The target was a GNAT family N-acetyltransferase from Microbacteriaceae.

Target sequence: MQAKSWGELTTDELYSFVKLRTDVFFVEQKVDEEELDNRDQEPGTRHYWITDATGCAAYIRVLVNDQPEHLDARHIIGRVVVRADRRGEGLAQLLLAQALIDFAGHAMVLHAQVYVAPLYAKFGFVEFGEPFDEATIMHIGMYRQADS

Starting minibinder: NLSKKEKQHERRLRYLKVYQPVVAKRSAVHRIIKALEAKVKAGKASKEDKKLLKEKRKEKAGLEKLADFVIALIFQ

The two are predicted to dock like this:
Amino acid sequence: MQAKSWGELTTDELYSFVKLRTDVFFVEQKVDEEELDNRDQEPGTRHYWITDATGCAAYIRVLVNDQPEHLDARHIIGRVVVRADRRGEGLAQLLLAQALIDFAGHAMVLHAQVYVAPLYAKFGFVEFGEPFDEATIMHIGMYRQADS
Amino acid sequence: NLSKKEKQHERRLRYLKVYQPVVAKRSAVHRIIKALEAKVKAGKASKEDKKLLKEKRKEKAGLEKLADFVIALIFQ
């Protein structure tokens, strides 16, 4: 497992997780929103991923906003993705555990696909707001308070 | 002379080192399950294959419960 900011990435590492993100979101899920949103290179952004013999197997991103997204949460988990042949193995949960340890002092928010919400609940995320359509898939906002 | 928060952080990293092998074992069992399910779908699974599939599904469920327990230990 790797955890890096933009300035720490090699070009091969960057290419490998961007390939996974675009393969899943553009090719598989047909997302019609910008995948490369100019936030990957922000100094506060953290990239978490796992590699195997074929490339990037799983990835998540943590962004930091200047203003809270919901309640006190300035940190956003997003781009949660697992390569199709590696799904159901707990790889996203491993990345999520590492990110939550690293950001324990900070409240966090994410947009969960509704049927995946129970997974995030095991990590202390609580649903908020109404379900919404994001990239043709139903989502719900989820919030986790900072550890004390 | 680590602060209370620094000691908690180090403890969580130690539990993460326990969590990682649990995920790796779950991953290995899941791949065995997928291979056996493919045999069943193709009509090539033996009686022994079907028995092993049932056993591996039980094993994966137990590993999932263990993983949940370790997560609760990390973030309590």

Every structure and every statement about binding here comes from prediction, not from measurement.

## Candidate 1: F75W

F75W was strongly disfavored by the calculation. On the binder's second helix, F75 had nestled among target A97, L100, I101 and F123. Tryptophan kept L100 and I101 but traded A97 and F123 for R144 and D147, suggesting that the larger ring did not fit this hydrophobic pocket.

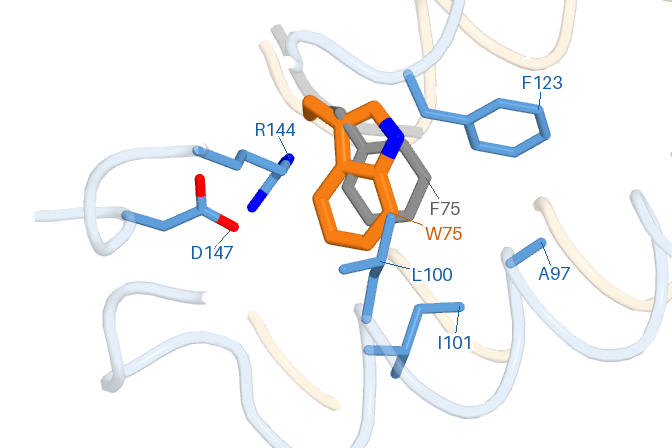
F75W, with the old side chain in gray, the new one in orange, and target A97, L100, I101, F123, R144 and D147 in blue. In every panel, a dashed line is a polar contact in that particular model; the text counts only contacts that most of the models share.

## Candidate 2: H30Q

H30Q left computed binding about level. Glutamine, on the binder's first helix, still lay against target G88 and E89 but lacked histidine's hydrogen bond to the R87 backbone. New bonds from binder R26 and S27 to the same loop's backbone may have compensated. The starting design remained the running best.

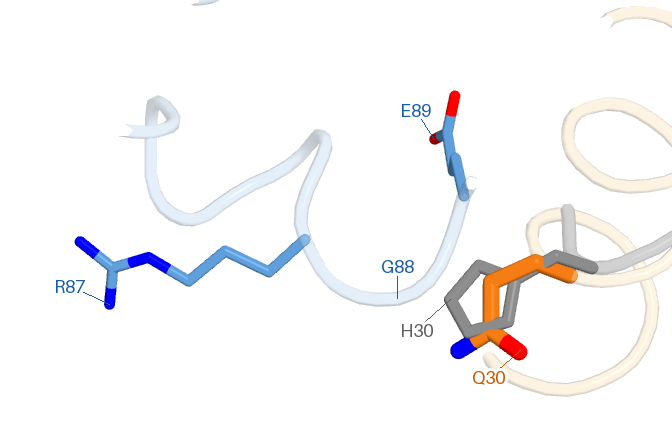
H30Q beside target R87, G88 and E89.

## Candidate 3: R31F

With R31F, computed binding went down. The first-helix arginine had formed a salt bridge with target E89, while also lying against the positively charged R86. Phenylalanine made no lasting contact, so losing the bridge probably cost more than was gained by relieving the repulsion.

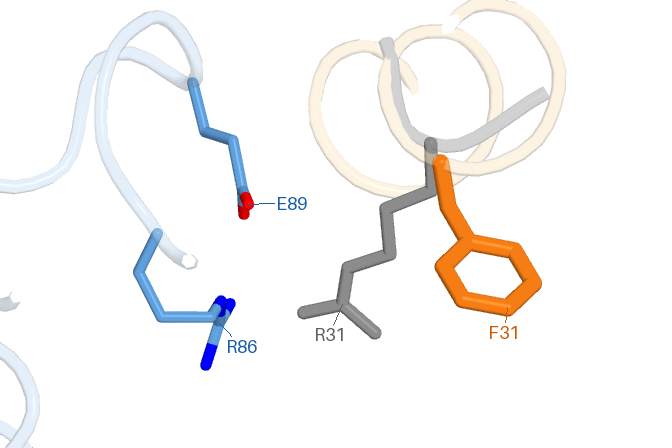
R31F with target R86 and E89.

## Candidate 4: K34L/D68T

K34L/D68T was predicted to destabilize the complex. The binder adopted a different pose, in which L34 met target Q145, whereas K34 had had no regular partner. On the second helix, D68's salt bridge to target K122 disappeared, and threonine only grazed P118. The lost charge pair was a plausible cause, though neither edit was tried alone.

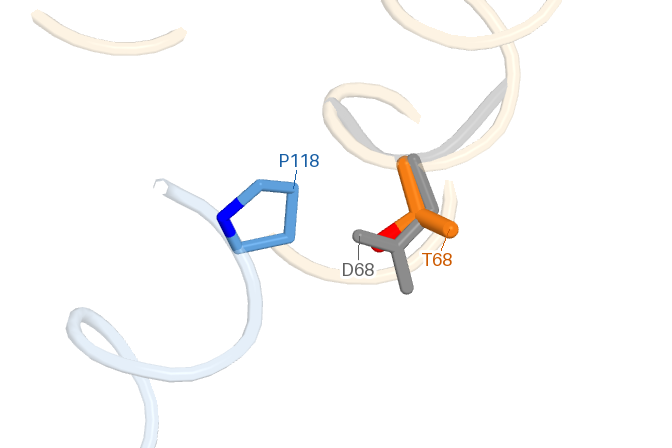
D68T near target P118, with the old binder laid onto the new pose.

## Candidate 5: R12K/R31E

The calculation disfavored R12K/R31E. Early in the first helix, lysine preserved R12's contact with target I101 and its salt bridge to D147, although it rested less closely against D147. E31 turned attraction to target E89 into a meeting of negative charges, and binder V23 lost touch with target G90. The charge reversal looked the likelier culprit, but was not isolated.

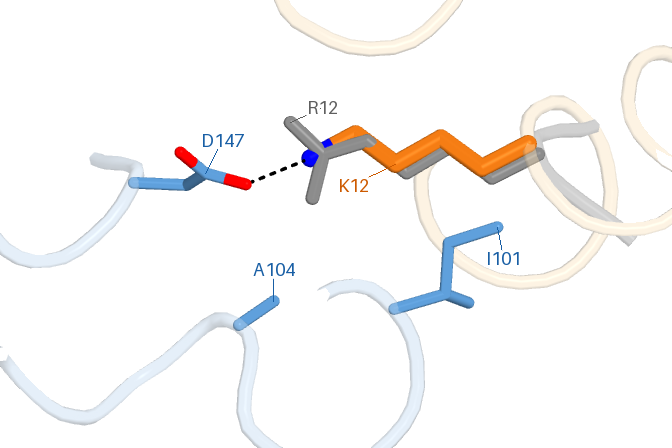
R12K with target I101, A104 and D147.

## Candidate 6: S27D

S27D was predicted to be severely damaging. The small first-helix serine had sat against target E89 and hydrogen-bonded to it. The variant could not be docked reliably, so its contacts were unknown, but an aspartate so close to a glutamate would be expected to repel it.

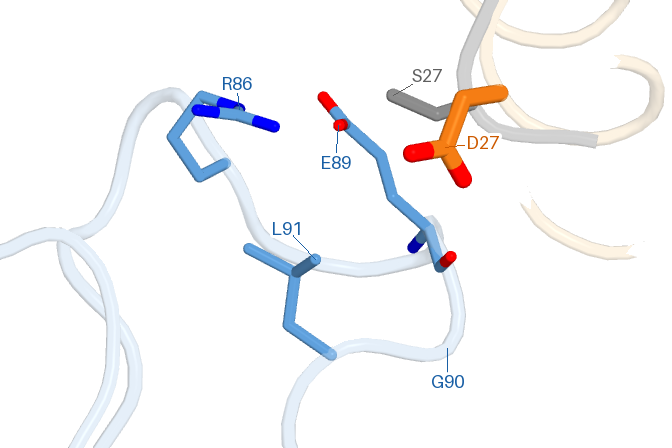
S27D with target R86, E89, G90 and L91.

## Candidate 7: Y19L

Y19L was predicted to stabilize the complex and became the running best. The first-helix tyrosine had spanned Q93, L94 and A97 on a target helix, while leucine touched only L94. Target Q93 now hydrogen-bonded to binder R26 and met binder I71. The smaller side chain may have let the helices settle together while retaining a hydrophobic contact.

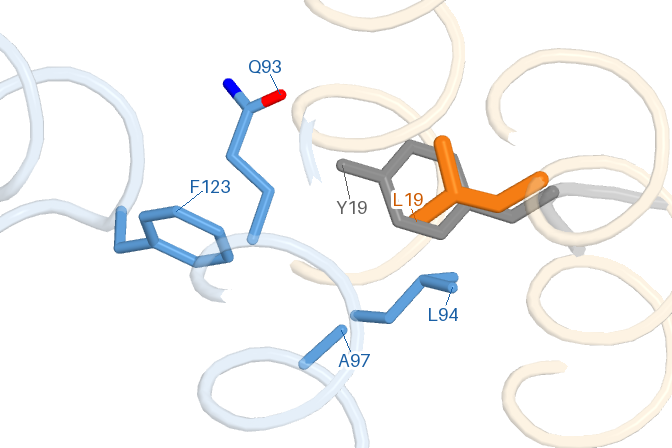
Y19L with target Q93, L94, A97 and F123.

## Candidate 8: R26M

Computed binding went up with R26M, which was carried forward alongside Y19L. Arginine, on the first helix, had leaned on target E89 and hydrogen-bonded to Q93, whereas methionine merely brushed E89 and G90. These sparser contacts did not explain the gain.

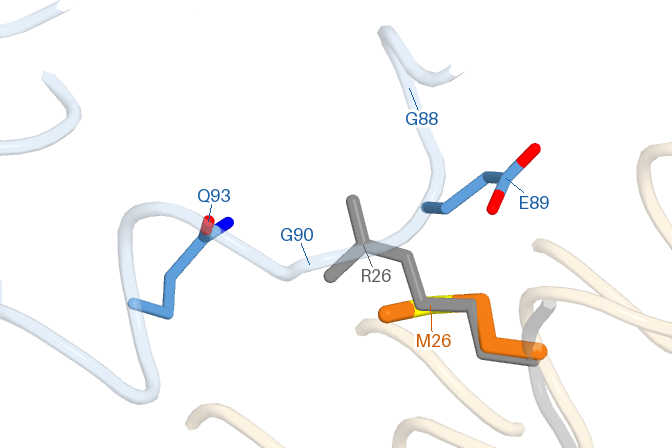
R26M with target G88, E89, G90 and Q93.

## Candidate 9: L16F/R31F

L16F/R31F was predicted to be tolerated, without displacing the running best. On the first helix, F16 added target M1, L94 and A97 to leucine's partners, Q98 and I101, while binder L13 lost I101. F31 again found no partner. By now R31 no longer bridged to target E89 and only sat near R86, which may have made it cheaper to replace than in candidate 3. The two edits could also have offset each other.

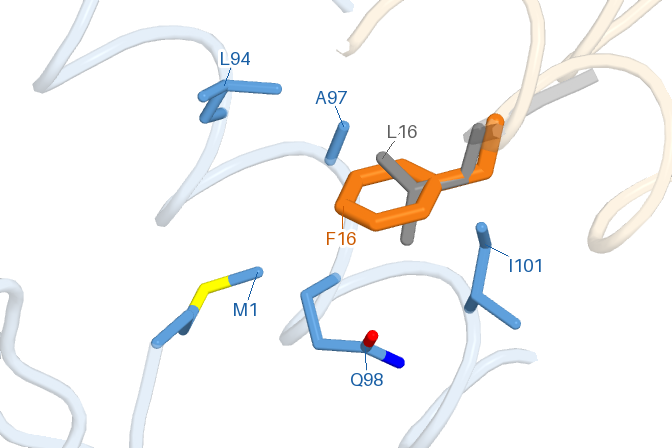
L16F with target M1, L94, A97, Q98 and I101.

## Candidate 10: L19K/D68E

Computed binding fell steeply with L19K/D68E, and no dependable binding geometry emerged. Binder L19 had rested on target L94, and binder D68 had paired with target K122. A charge against hydrophobic L94 seemed more disruptive than a longer acid, but the contributions could not be separated.

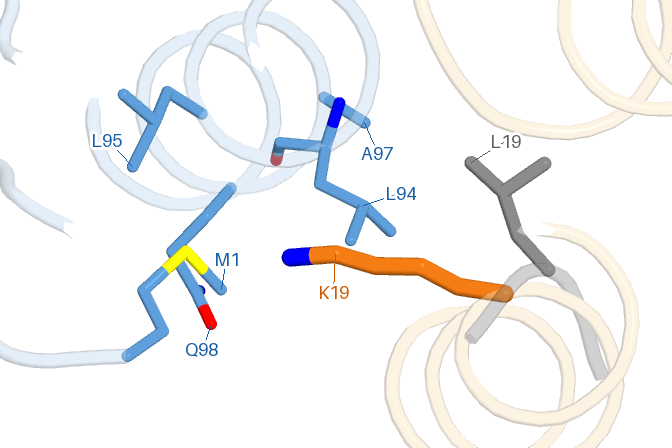
L19K with target M1, L94, L95, A97 and Q98, the variant laid onto the earlier design's pose.

## Candidate 11: R12E

R12E was disfavored by the calculation. Glutamate still touched target I101, but the salt bridge to D147 gave way to two neighboring negative charges. With the hydrophobic contact preserved, charge was the likely reason.

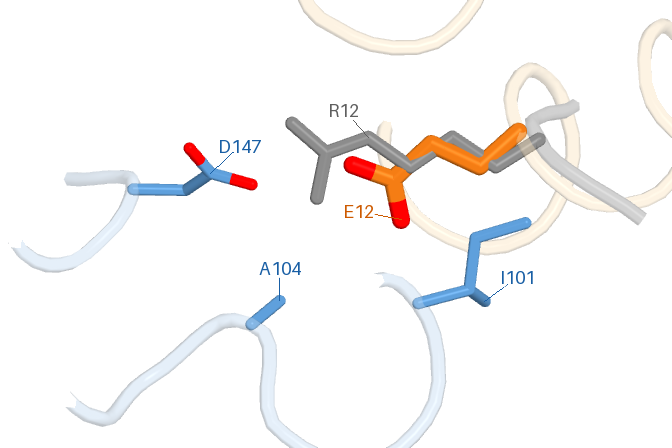
R12E with target I101, A104 and D147.

## Candidate 12: L16K

L16K was predicted to be damaging. Lysine kept target Q98 and I101, reached M1 and hydrogen-bonded to Q98, while binder S27 gained a bond to the target E89 backbone. The cost of partly burying a charge beside I101 may have outweighed these additions, consistent with the tolerated candidate that placed phenylalanine here.

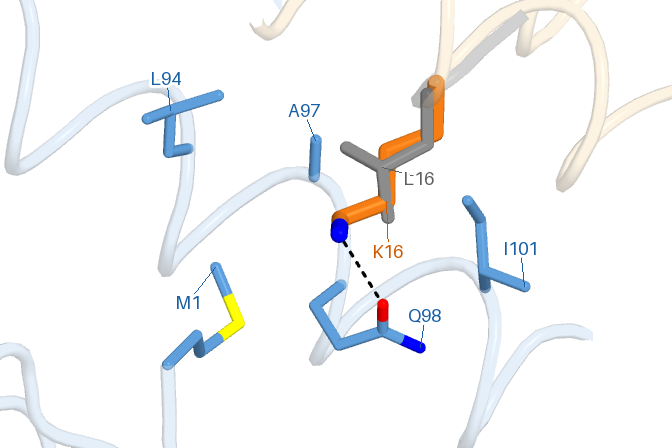
L16K with target M1, L94, A97, Q98 and I101.

## Candidate 13: F75Y

F75Y lowered computed binding. Tyrosine retained target L100, I101 and F123, but a hydrogen bond to the A97 backbone replaced the packing against that residue. Binder S27 also bonded to the target E89 backbone. Together with F75W, this suggested a pocket suited to phenylalanine, with little allowance for extra bulk or polarity.

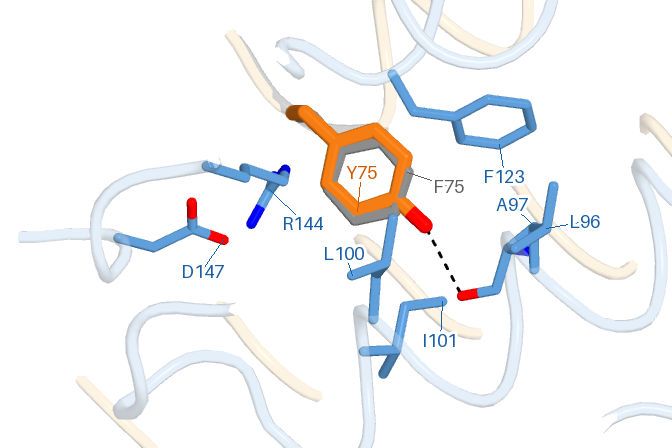
F75Y with target L96, A97, L100, I101, F123, R144 and D147.

## Candidate 14: V23Y

The calculation disfavored V23Y. Valine, midway along the first helix, had fitted against target G90 and L94. Tyrosine kept both and added Q93, while binder I71 lost Q93 and binder Q20 gained L94. The ring may have crowded a spot where the target's glycine allowed a close approach.

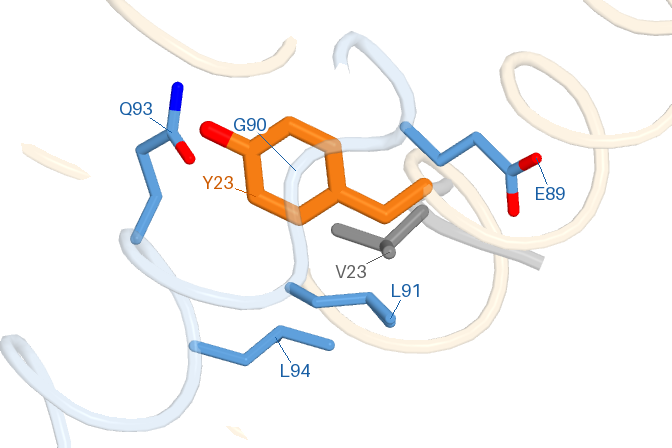
V23Y with target E89, G90, L91, Q93 and L94.

## Candidate 15: H30Q

Retried on the Y19L/R26M background, H30Q was again predicted to be neutral and was not kept. Glutamine held on to target E89 but lost G88 and the bond to the R87 backbone, while binder K34 bonded to the target D85 backbone. This loop seemed to offer interchangeable hydrogen bonds.

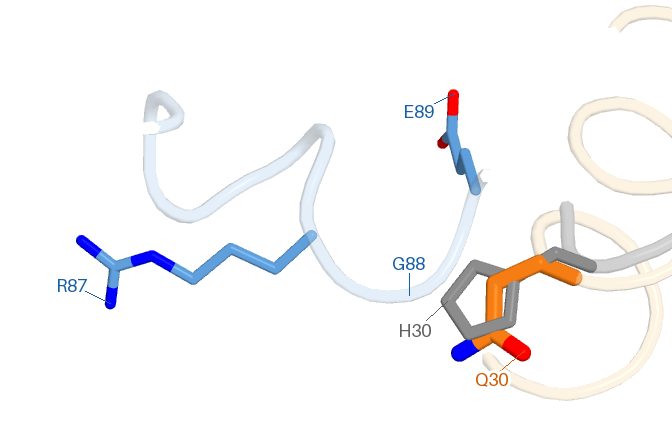
H30Q with target R87, G88 and E89.

## Candidate 16: R12K/I74F

R12K/I74F was predicted to destabilize the complex greatly. K12 touched target I101 but, unlike in candidate 5, made no salt bridge to D147. On the second helix, F74 lost isoleucine's contact with I101. Nearby, binder I71 met target K122, the binder F75 backbone bonded to target R144, and binder Q76 bonded to the target A121 backbone. The bulky ring may have shifted this helix, although either edit could have contributed.

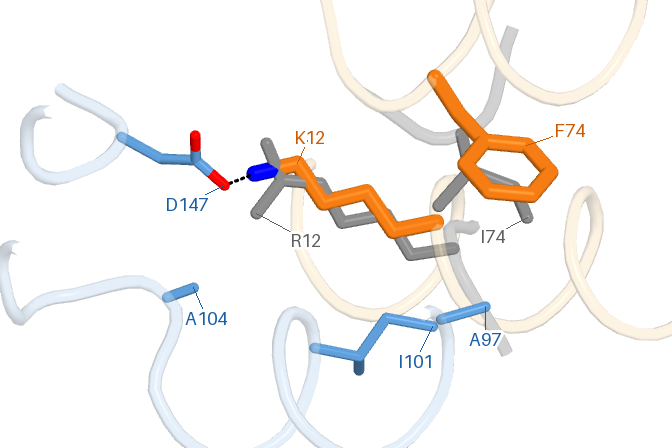
R12K and I74F with target A97, I101, A104 and D147.

## Candidate 17: P21K/H30N

P21K/H30N was predicted to be advantageous and became the running best. Binder position 21 stayed clear of the target, but removing a proline may have regularized the first helix. N30 hydrogen-bonded to target E89, giving up histidine's contacts with R87 and G88. Binder Q20 gained target L94, and binder S27 bonded to target R86 while lying less closely against E89. Binder L13 left target I101, and binder R31 no longer sat near R86. Neither edit could be credited alone.

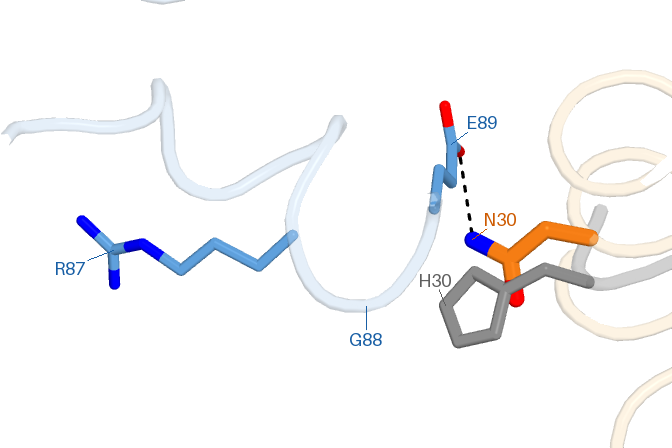
H30N with target R87, G88 and E89.

## The final design

The overall best carried Y19L/P21K/R26M/H30N. Its computed binding was far stronger than the starting design's, and its interface was modelled with confidence.

Final sequence: NLSKKEKQHERRLRYLKVLQKVVAKMSAVNRIIKALEAKVKAGKASKEDKKLLKEKRKEKAGLEKLADFVIALIFQ

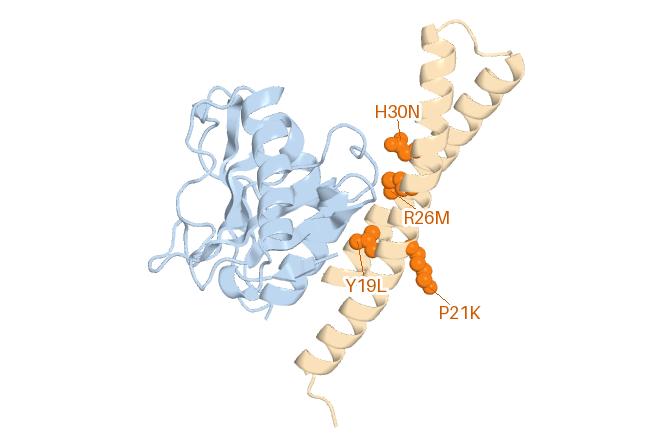
The final complex, with the target in pale blue, the binder in pale orange, and side chains that differ from the start as orange spheres.

## What this target wants

The predictions favor compact hydrophobic side chains along the target surface from G90 to I101: binder L16 against Q98 and I101, L19 against L94, V23 against G90 and L94, and I74 against I101. Phenylalanine was the preferred residue at binder position 75, between target A97, L100, I101 and F123, with binder I71 alongside at Q93 and F123.

Around this core, they favor a positive charge at binder position 12, facing target D147, and keeping binder D68 opposite target K122. The target's R86 to E89 loop was best served by neutral hydrogen-bonding side chains, binder S27 and N30, with binder K60 reaching the G88 backbone. Methionine was preferred to arginine at position 26, for unclear reasons.

The calculations argue against acids facing target E89 or D147, lysine in the hydrophobic core, tyrosine at binder positions 19, 23 and 75, and tryptophan at 75. Additional contacts did not by themselves raise computed binding, and fit and charge appeared to matter more.